Variants of an antibody Fv modelled against the toxin RelE

The binder covers a surface of helices, strands and connecting loops on the addiction module toxin RelE from Desulfovibrionaceae, where hydrophobic side chains mix with charged ones and exposed backbone. All structures and binding effects described here are computed, not measured.

Target sequence: MNKVDWERPLTEDEKEFLEHMIEGLPNYIARQRVHIFLGGWFEGKTLANADLNGDGPRSMIKGGRRVLYETRDLVEWAIRYFGIKRIENKLLFVRARAA

Starting antibody Fv: VH: QVQLVQSGAEVKKPGASVKVSCKAFGYTSADYSDHWVRQAPGQGLEWVGWIKGPDGKTNYAQKFQGRVTMTRDTSISTAYMELSRLRSDDTAVYYCARSDWDVLTDRLSVYWGQGTMVTVSS VL: DIQMTQSPSSVSASVGDRVTIACRASQSVFGQLNWYQQRPGKAPQLLIYAASVLQSGVPSRFSGSGSGTDFTLTINSLQPEDFATYYCQQLFGSSFTFGGGTKLEIK

This is the structural model for those sequences.
């Protein structure tokens, strides 16, 4: 059963976090470099496992041995998958639990 | 590969405005942005704001909100920064910088103009 | 705006030394941090982006590490050309603030 409900509208906090996160990022991020750009919140293995279970980002581009994600879709996936919360008026990912 | 050439030095009185230009030569991808960064004499770098090339979105550092406007004229590959109600502590070198992402190699390039000295004195 | 604090503000070192410069963000910027080198009278130059990725042409004696709020730039085996001022810059959110800089001087 997929964990992510893509039909749920993002909250205003989630929209704010999404826009803040993606502005300084490239439009596409390779799977093996996600931990670099997202500060190690999760490893590419977590994302690859979610893809295998049909629970990953909505879009991806495969070219040979590379998997690329559109950055907006990747960050939205992470928001929906891990959740965010506001702490001291700052938005943060909820800490990932071991898979 | 990309060269940024800025307009010349300016001397202004308090209360005036200044408009600095930054003309780009060379190729960039569609995923780029033009930043403005200033440096007061003997001081560190201070981000002023940016304008994103394709969609023209702007964001400004909080201390410049309401005093700075960033624009572009894509027909001549030129970005502009206009700073109004100048004060003596606006005296600085103003740099433009272009960030350009190469999606194929996942690499960032940052190109800098030569800087434009703006002196604000009474 | 996110505050970026660099330490130390200056460091004195000799050719061949190993130097570490720290940068702390007031909130998580995840991996979105750049390092720049600025020589006197020159525009800054990108050294490292995404916290740890060396820009093309940057010598391997430079390295970056960290994520979240705490970041470091390390220079192994200093060369004469490395005496300059170094800045971090965060690229999270809507304002891309710089640290205060670290001046690296010859001892």
């Amino acid at each position: 059963m997929n964990k992510v409900d893509w039909e749920r509208p993002l909250t205003e906090d989630e929209k704010e976090f999404l826009e803040h996160m993606i502005e300084g990022l490239p439009n596409y991020i390779a799977r093996q470099r996600v931990h670099i750009f997202l500060g190690g919140w999760f490893e590419g293995k977590t994302l690859a496992n979610a893809d295998l279970n049909g629970d990953g980002p909505r879009s991806m581009i495969k070219g040979g041995r590379r998997v690329l994600y559109e950055t907006r879709d990747l960050v939205e996936w992470a928001i929906r998958y891990f959740g965010i919360k506001r702490i001291e008026n700052k938005l943060l990912f909820v800490r990932a639990r071991a898979a | 590969q990309v060269q940024l050439v800025q307009s010349g030095a300016e001397v202004k009185k308090p209360g005036a405005s200044v408009k600095v230009s930054c003309k780009a030569f060379g190729y960039t991808s569609a995923d780029y942005s033009d930043h403005w960064v200033r440096q007061a004499p003997g001081q560190g770098l201070e981000w002023v704001g940016w304008i994103k090339g394709p969609d023209g979105k702007t964001n400004y550092a909080q201390k410049f909100q309401g005093r700075v406007t960033m624009t572009r004229d894509t027909s001549i590959s030129t970005a502009y920064m206009e700073l109004s109600r100048l004060r003596s502590d606006d005296t600085a070198v103003y740099y433009c910088a272009r960030s350009d992402w190469d999606v194929l190699t996942d690499r960032l390039s940052v190109y800098w103009g030569q800087g434009t000295m703006v002196t604000v004195s009474s | 705006d996110i505050q970026m604090t660099q330490s130390p503000s200056s460091v004195s070192a000799s050719v061949g030394d190993r130097v570490t410069i720290a940068c702390r963000a007031s909130q998580s910027v995840f991996g979105q941090l750049n390092w720049y080198q600025q020589r006197p009278g020159k525009a800054p130059q990108l050294l490292i982006y995404a916290a740890s990725v060396l820009q093309s042409g940057v010598p391997s004696r430079f390295s970056g590490s960290g994520s979240g709020t705490d970041f470091t730039l390390t220079i192994n085996s200093l060369q004469p050309e490395d005496f300059a001022t170094y800045y971090c810059q965060q690229l999270f959110g809507s304002s891309f603030t710089f640290g205060g800089g670290t001046k690296l001087e010859i001892k």

Numbering is sequential along each chain. At the start, the heavy chain meets target E23, P26, N27, R33 and F37, while the light chain's contacts include target F17, H20, M21 and L25. Each mutant is made from and compared with the template, the best design up to that point.

Heavy-chain K57R improves predicted binding and enters the template. Both lysine and arginine at this CDR-H2 position form a salt bridge with target E23. The broader guanidinium group may meet the carboxylate with better geometry.

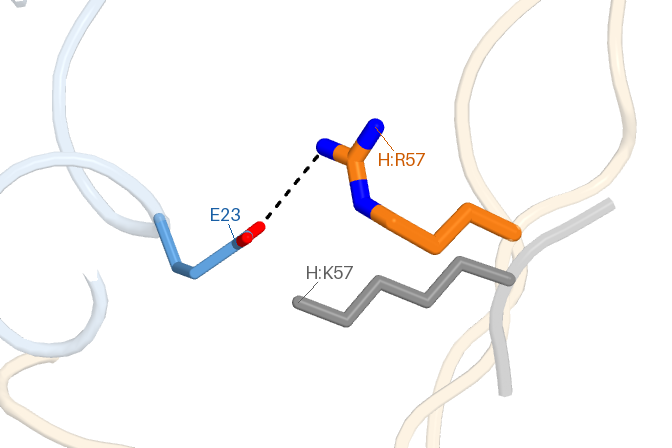
Heavy-chain K57R beside target E23, with the old side chain gray, the new one orange and the target blue. These views use one predicted model apiece and draw its polar contacts as dashes; the discussion ignores those that don't recur across predictions.

Heavy-chain D106Y with light-chain A50V, G93N and F96Y ranks lower and is dropped. In CDR-H3, tyrosine trades salt bridges with target R33 and R66 for packing against target L68. In CDR-L3, N93 lacks glycine's backbone hydrogen bond to target H20 and Y96 only grazes target E23, while V50 in CDR-L2 keeps contact with target F37. The lost polar contacts are a plausible cause, but no single mutation can be blamed.

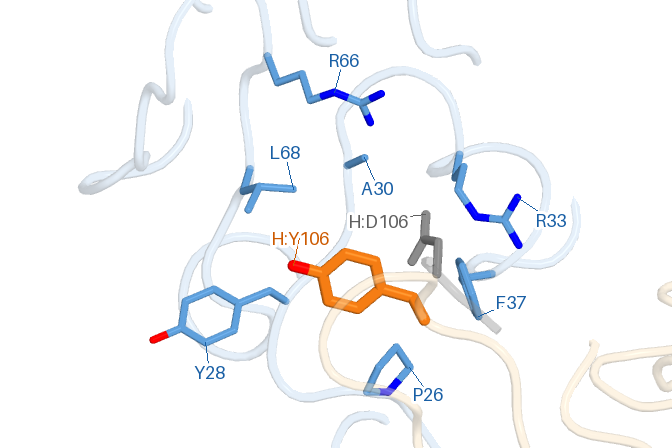
Heavy-chain D106Y among target residues including R33, R66 and L68.

With heavy-chain V103L, the modelled interface improves, and the mutant becomes the template. Valine in CDR-H3 only brushes target Y28 and R66, whereas the longer leucine rests against Y28. Heavy-chain W101 also gains contact with target L25, so closer hydrophobic packing probably contributes.

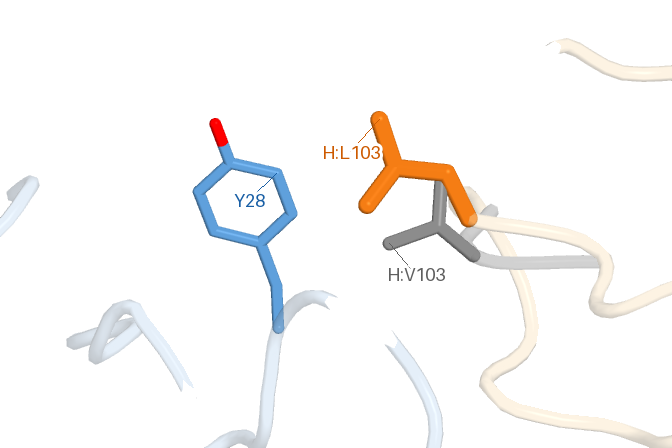
Heavy-chain V103L beside target Y28.

Combining heavy-chain K52A and R57K with light-chain F30D and G31L greatly reduces predicted binding. The mutant cannot be placed reliably, so only the old contacts offer clues. In the template, heavy-chain K52 and R57 both pair with target E23, and light-chain F30 in CDR-L1 covers target F17, M21 and F93. Removing a positive charge and putting aspartate against a hydrophobic patch could both be costly.

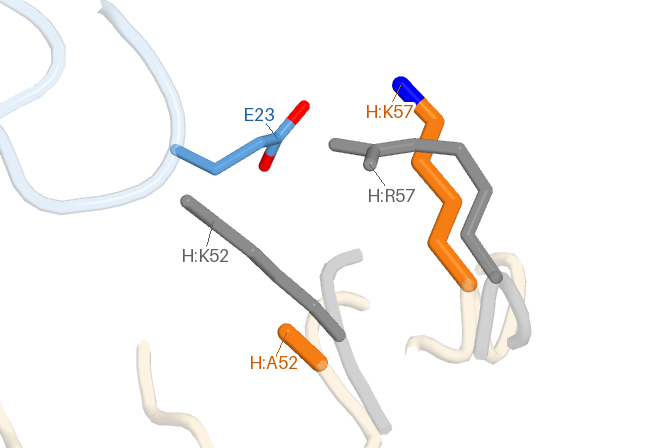
Heavy-chain R57K and K52A near target E23, superimposed on the template's pose.

Heavy-chain K52Y alone ranks far lower. The CDR-H2 lysine holds target E23 through both a salt bridge and a hydrogen bond to its backbone. Tyrosine lacks the charge and may be too bulky, although the mutant yields no dependable structure in which to check this.

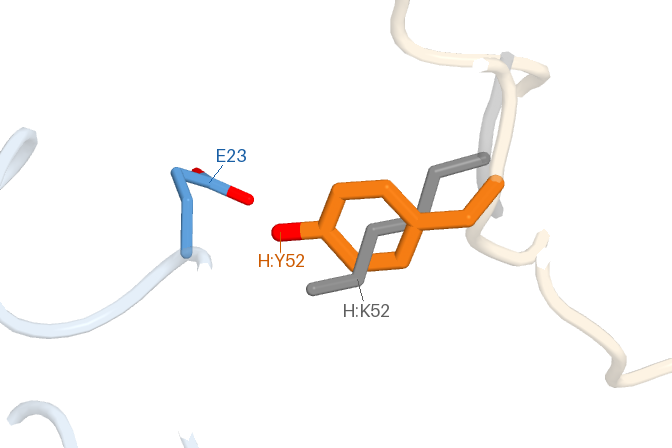
Heavy-chain K52Y near target E23, superimposed on the template's pose.

Heavy-chain L104Y leaves predicted binding essentially unchanged and is not retained. This CDR-H3 residue hydrogen-bonds to target R66 through its own backbone in both versions, which may explain why the side-chain swap matters little.

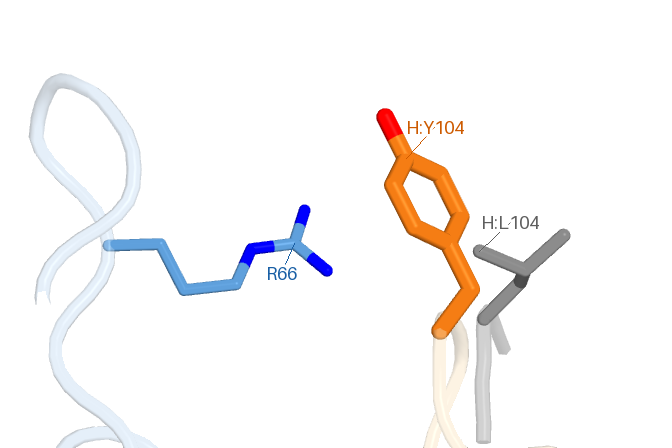
Heavy-chain L104Y beside target R66.

The predicted effect of heavy-chain D106N is positive, and it joins the template. Aspartate's salt bridges with target R33 and R66 give way to hydrogen bonds with the backbone of target Y28 and A30, and asparagine lies against target R33 and F37. An amide can donate hydrogen bonds as well as accept them, which appears to be worth more here than charge pairing.

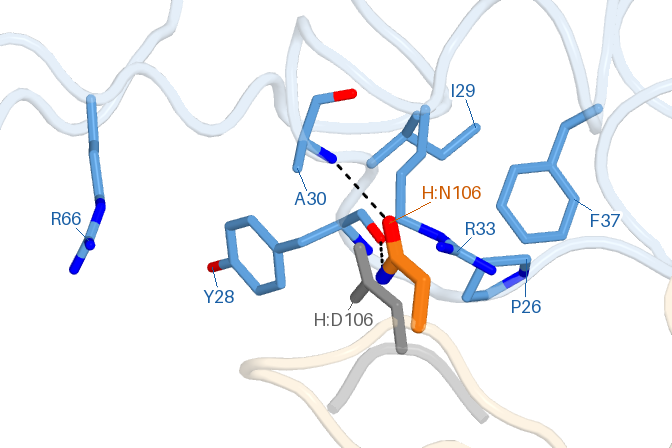
Heavy-chain D106N among target residues including Y28, A30, R33 and F37.

Light-chain Q55H ranks level with the template, which stays as it is. Neither side chain at this CDR-L2 position keeps a steady hold on the target. Elsewhere, heavy-chain N106 gains packing with target I29, while heavy-chain R107 comes near the like charge of target R33.

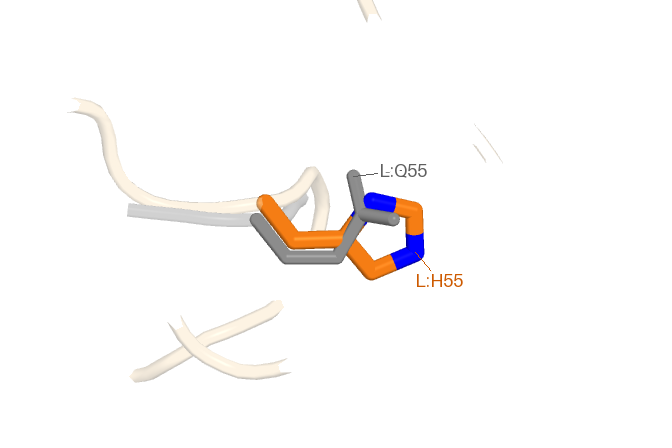
Light-chain Q55H, with no target residue close enough to draw.

Predicted binding is about the same with heavy-chain P54E, which is not carried forward. The CDR-H2 proline makes no lasting target contact, and glutamate only skims target N27. Heavy-chain K52 loses its hydrogen bond to the target E23 backbone without evident cost.

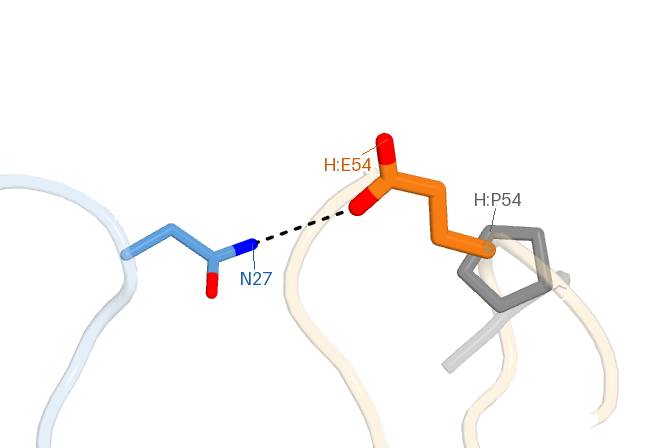
Heavy-chain P54E near target N27.

Light-chain L91H is predicted to diminish binding. Leucine in CDR-L3 scarcely reaches target G24, whereas histidine hydrogen-bonds to its backbone. However, light-chain F96 loses its packing against target E23, so the new bond may not repay the disturbance to its neighbors.

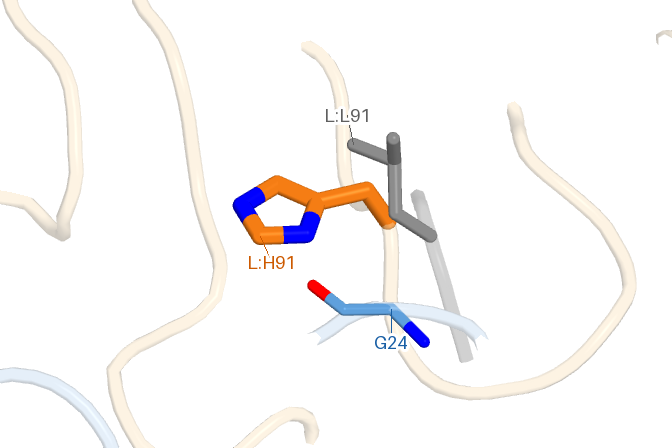
Light-chain L91H beside target G24.

With heavy-chain N106L, the modelled interface deteriorates sharply. Leucine's backbone bonds to target R33, but its side chain cannot replace asparagine's hydrogen bonds to target Y28 and A30. Packing against target R33 and F37 also goes, as does the bond from heavy-chain T105 to R33. The site seems to need a polar group that can satisfy the target backbone.

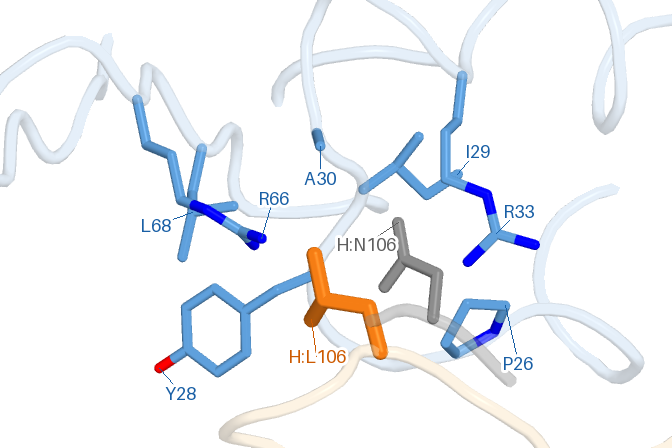
Heavy-chain N106L among target residues including Y28, A30 and R33.

Heavy-chain W101R has a strongly negative predicted effect. The CDR-H3 tryptophan lies against target L25, P26 and F37, and the arginine mutant has no reliably modelled binding arrangement. A flexible, charged side chain is presumably a poor substitute for a broad ring on this nonpolar patch.

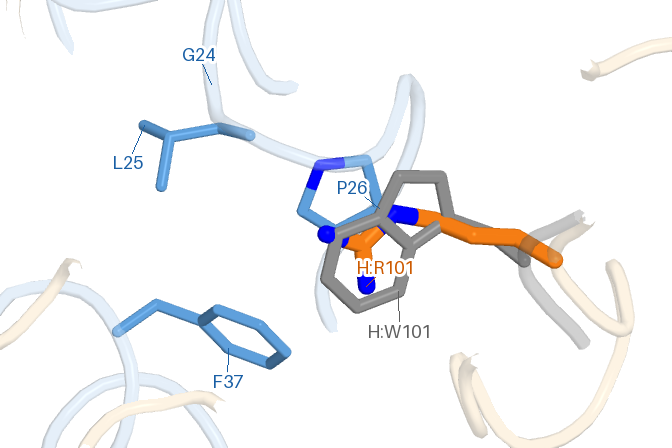
Heavy-chain W101R with target G24, L25, P26 and F37.

Heavy-chain L103V and N106Q with light-chain G31V and Q55H are predicted to boost binding, and all four enter the template. Heavy-chain Q106 keeps a hydrogen bond to the target A30 backbone and packs across target P26, Y28, I29, A30, R33 and F37. Light-chain V31 in CDR-L1 adds contact with target F37 that glycine lacked. Heavy-chain V103 gives up leucine's packing with target Y28 and L68, and light-chain H55 makes no steady contact. The glutamine and the light-chain valine are the likeliest contributors, but neither is tested alone.

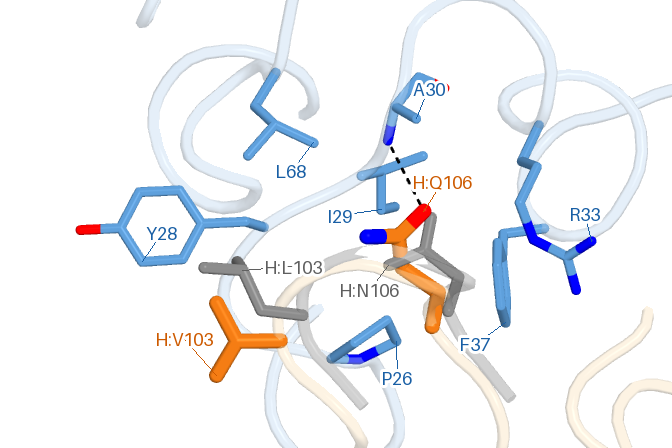
Heavy-chain N106Q and L103V among target residues including Y28, A30, R33 and F37.

Heavy-chain D31A, W50Y and R57G with light-chain Y49F rank far lower as a set. Alanine in CDR-H1 loses aspartate's hydrogen bonds to the side chain and backbone of target N27, and glycine removes a salt bridge with target E23. Heavy-chain Y50 replaces packing against E23 with a hydrogen bond, and light-chain framework residue F49 settles against target F37. The polar losses probably outweigh these gains, though their shares cannot be separated.

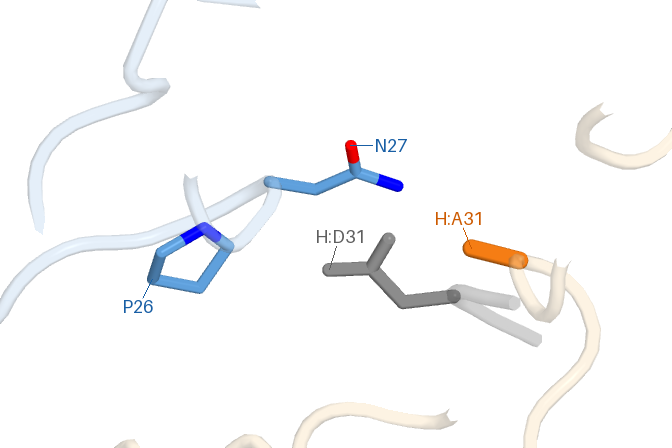
Heavy-chain D31A beside target P26 and N27.

Predicted binding is reduced by light-chain L91Y. Tyrosine presses against target G24, which leucine only grazes, and heavy-chain W101 gains a hydrogen bond there. However, heavy-chain Q106 loses packing with target Y28, as does light-chain A50 with target F37. As with histidine, a ring here may unsettle the surrounding fit.

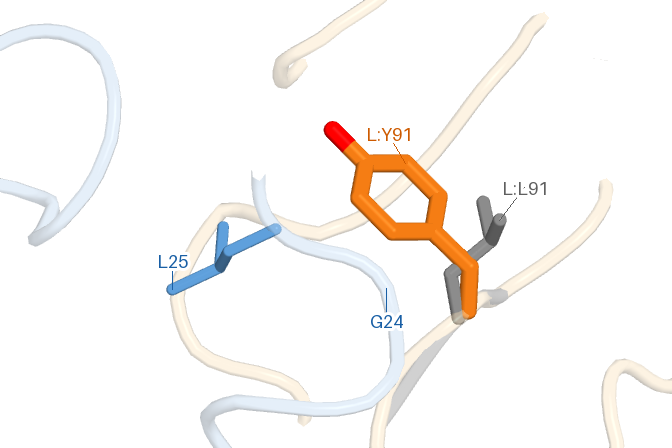
Light-chain L91Y beside target G24 and L25.

Light-chain Q32F has a negative predicted effect. Phenylalanine in CDR-L1 still contacts target M21 and L25 but cannot make glutamine's hydrogen bond to the M21 backbone. Light-chain F30 also loses target W41 and F93, and light-chain F92 loses target F17, suggesting that glutamine helps seat the nearby rings.

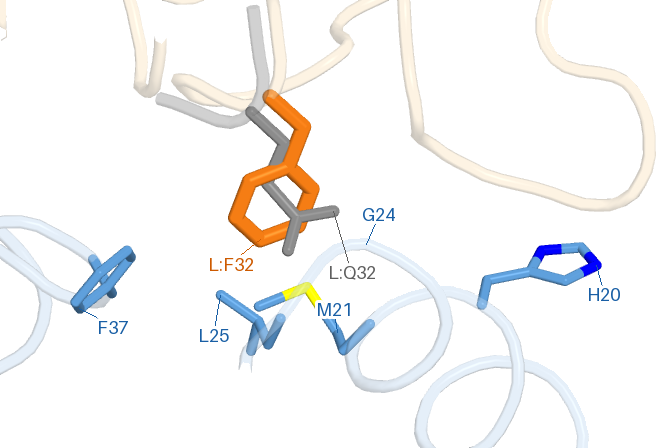
Light-chain Q32F among target residues including M21 and L25.

The heavy-chain W101Y mutant ranks lower. Tyrosine keeps the contacts with target L25, P26 and F37 and adds a hydrogen bond to the target G24 backbone. Its smaller ring may cover the patch less well, and heavy-chain D31 loses its bond to the target N27 backbone.

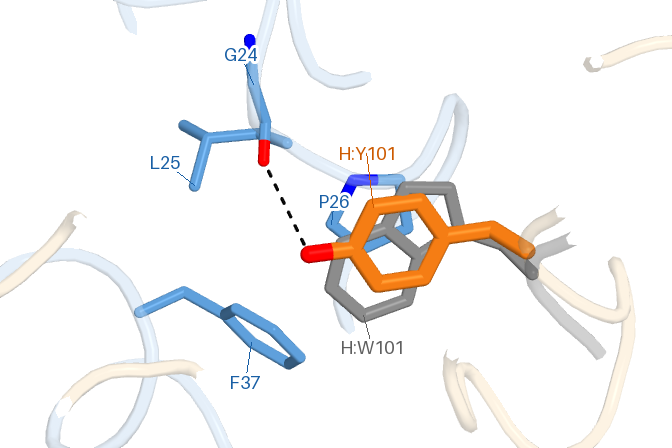
Heavy-chain W101Y with target G24, L25, P26 and F37.

Heavy-chain W101V greatly diminishes predicted binding. Valine reaches target P26 but not L25 or F37, and heavy-chain K52 loses its salt bridge with target E23, despite some new contacts elsewhere. Taken with arginine and tyrosine, this suggests that the position needs aromatic area as well as hydrophobicity.

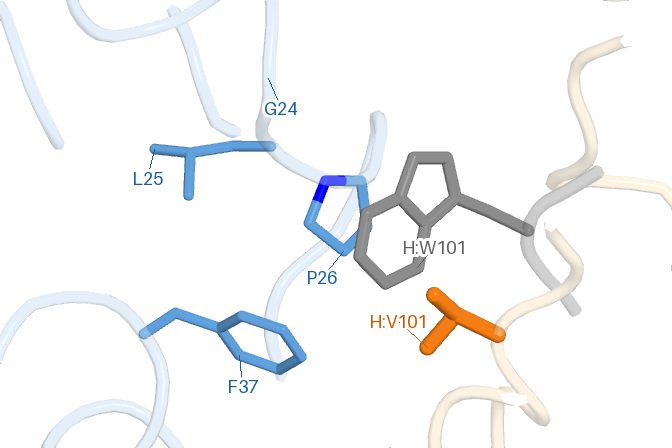
Heavy-chain W101V with target G24, L25, P26 and F37.

The best design overall carries heavy-chain K57R and D106Q and light-chain G31V and Q55H, with heavy-chain position 103 back at valine. It ranks far higher than the start, and its interface is predicted with confidence.

Final Fv: VH: QVQLVQSGAEVKKPGASVKVSCKAFGYTSADYSDHWVRQAPGQGLEWVGWIKGPDGRTNYAQKFQGRVTMTRDTSISTAYMELSRLRSDDTAVYYCARSDWDVLTQRLSVYWGQGTMVTVSS VL: DIQMTQSPSSVSASVGDRVTIACRASQSVFVQLNWYQQRPGKAPQLLIYAASVLHSGVPSRFSGSGSGTDFTLTINSLQPEDFATYYCQQLFGSSFTFGGGTKLEIK

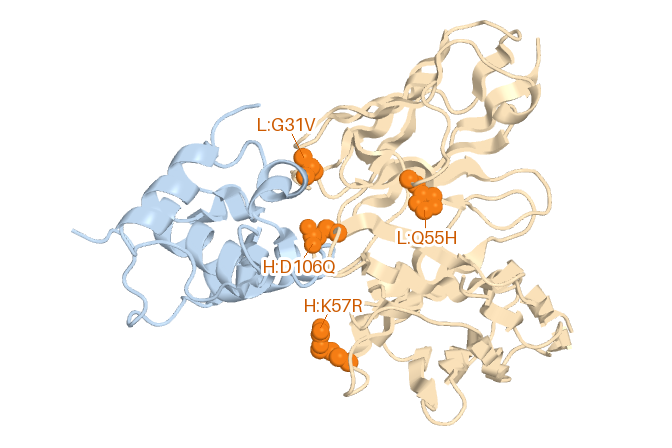
The final complex, with the target pale blue, the binder pale orange and side chains that differ from the start as orange spheres.

Against this target, the predictions favor aromatic cover of the hydrophobic patches: heavy-chain W101 over target L25, P26 and F37, and light-chain F30 and F92 over target F17 and M21. A small nonpolar residue at light-chain 31 may add to this. They also favor positive charges around target E23, from heavy-chain K52 and R57, and an amide at heavy-chain 106 that reaches the target backbone near A30. Light-chain Q32 and heavy-chain D31 supply further hydrogen bonds to target M21 and N27, respectively.

The predictions disfavor smaller or charged residues at heavy-chain 101, leucine at heavy-chain 106, loss of the heavy-chain 52 lysine, and rings at light-chain 32 or 91. In these models, a new contact often fails to help when established ones are lost with it.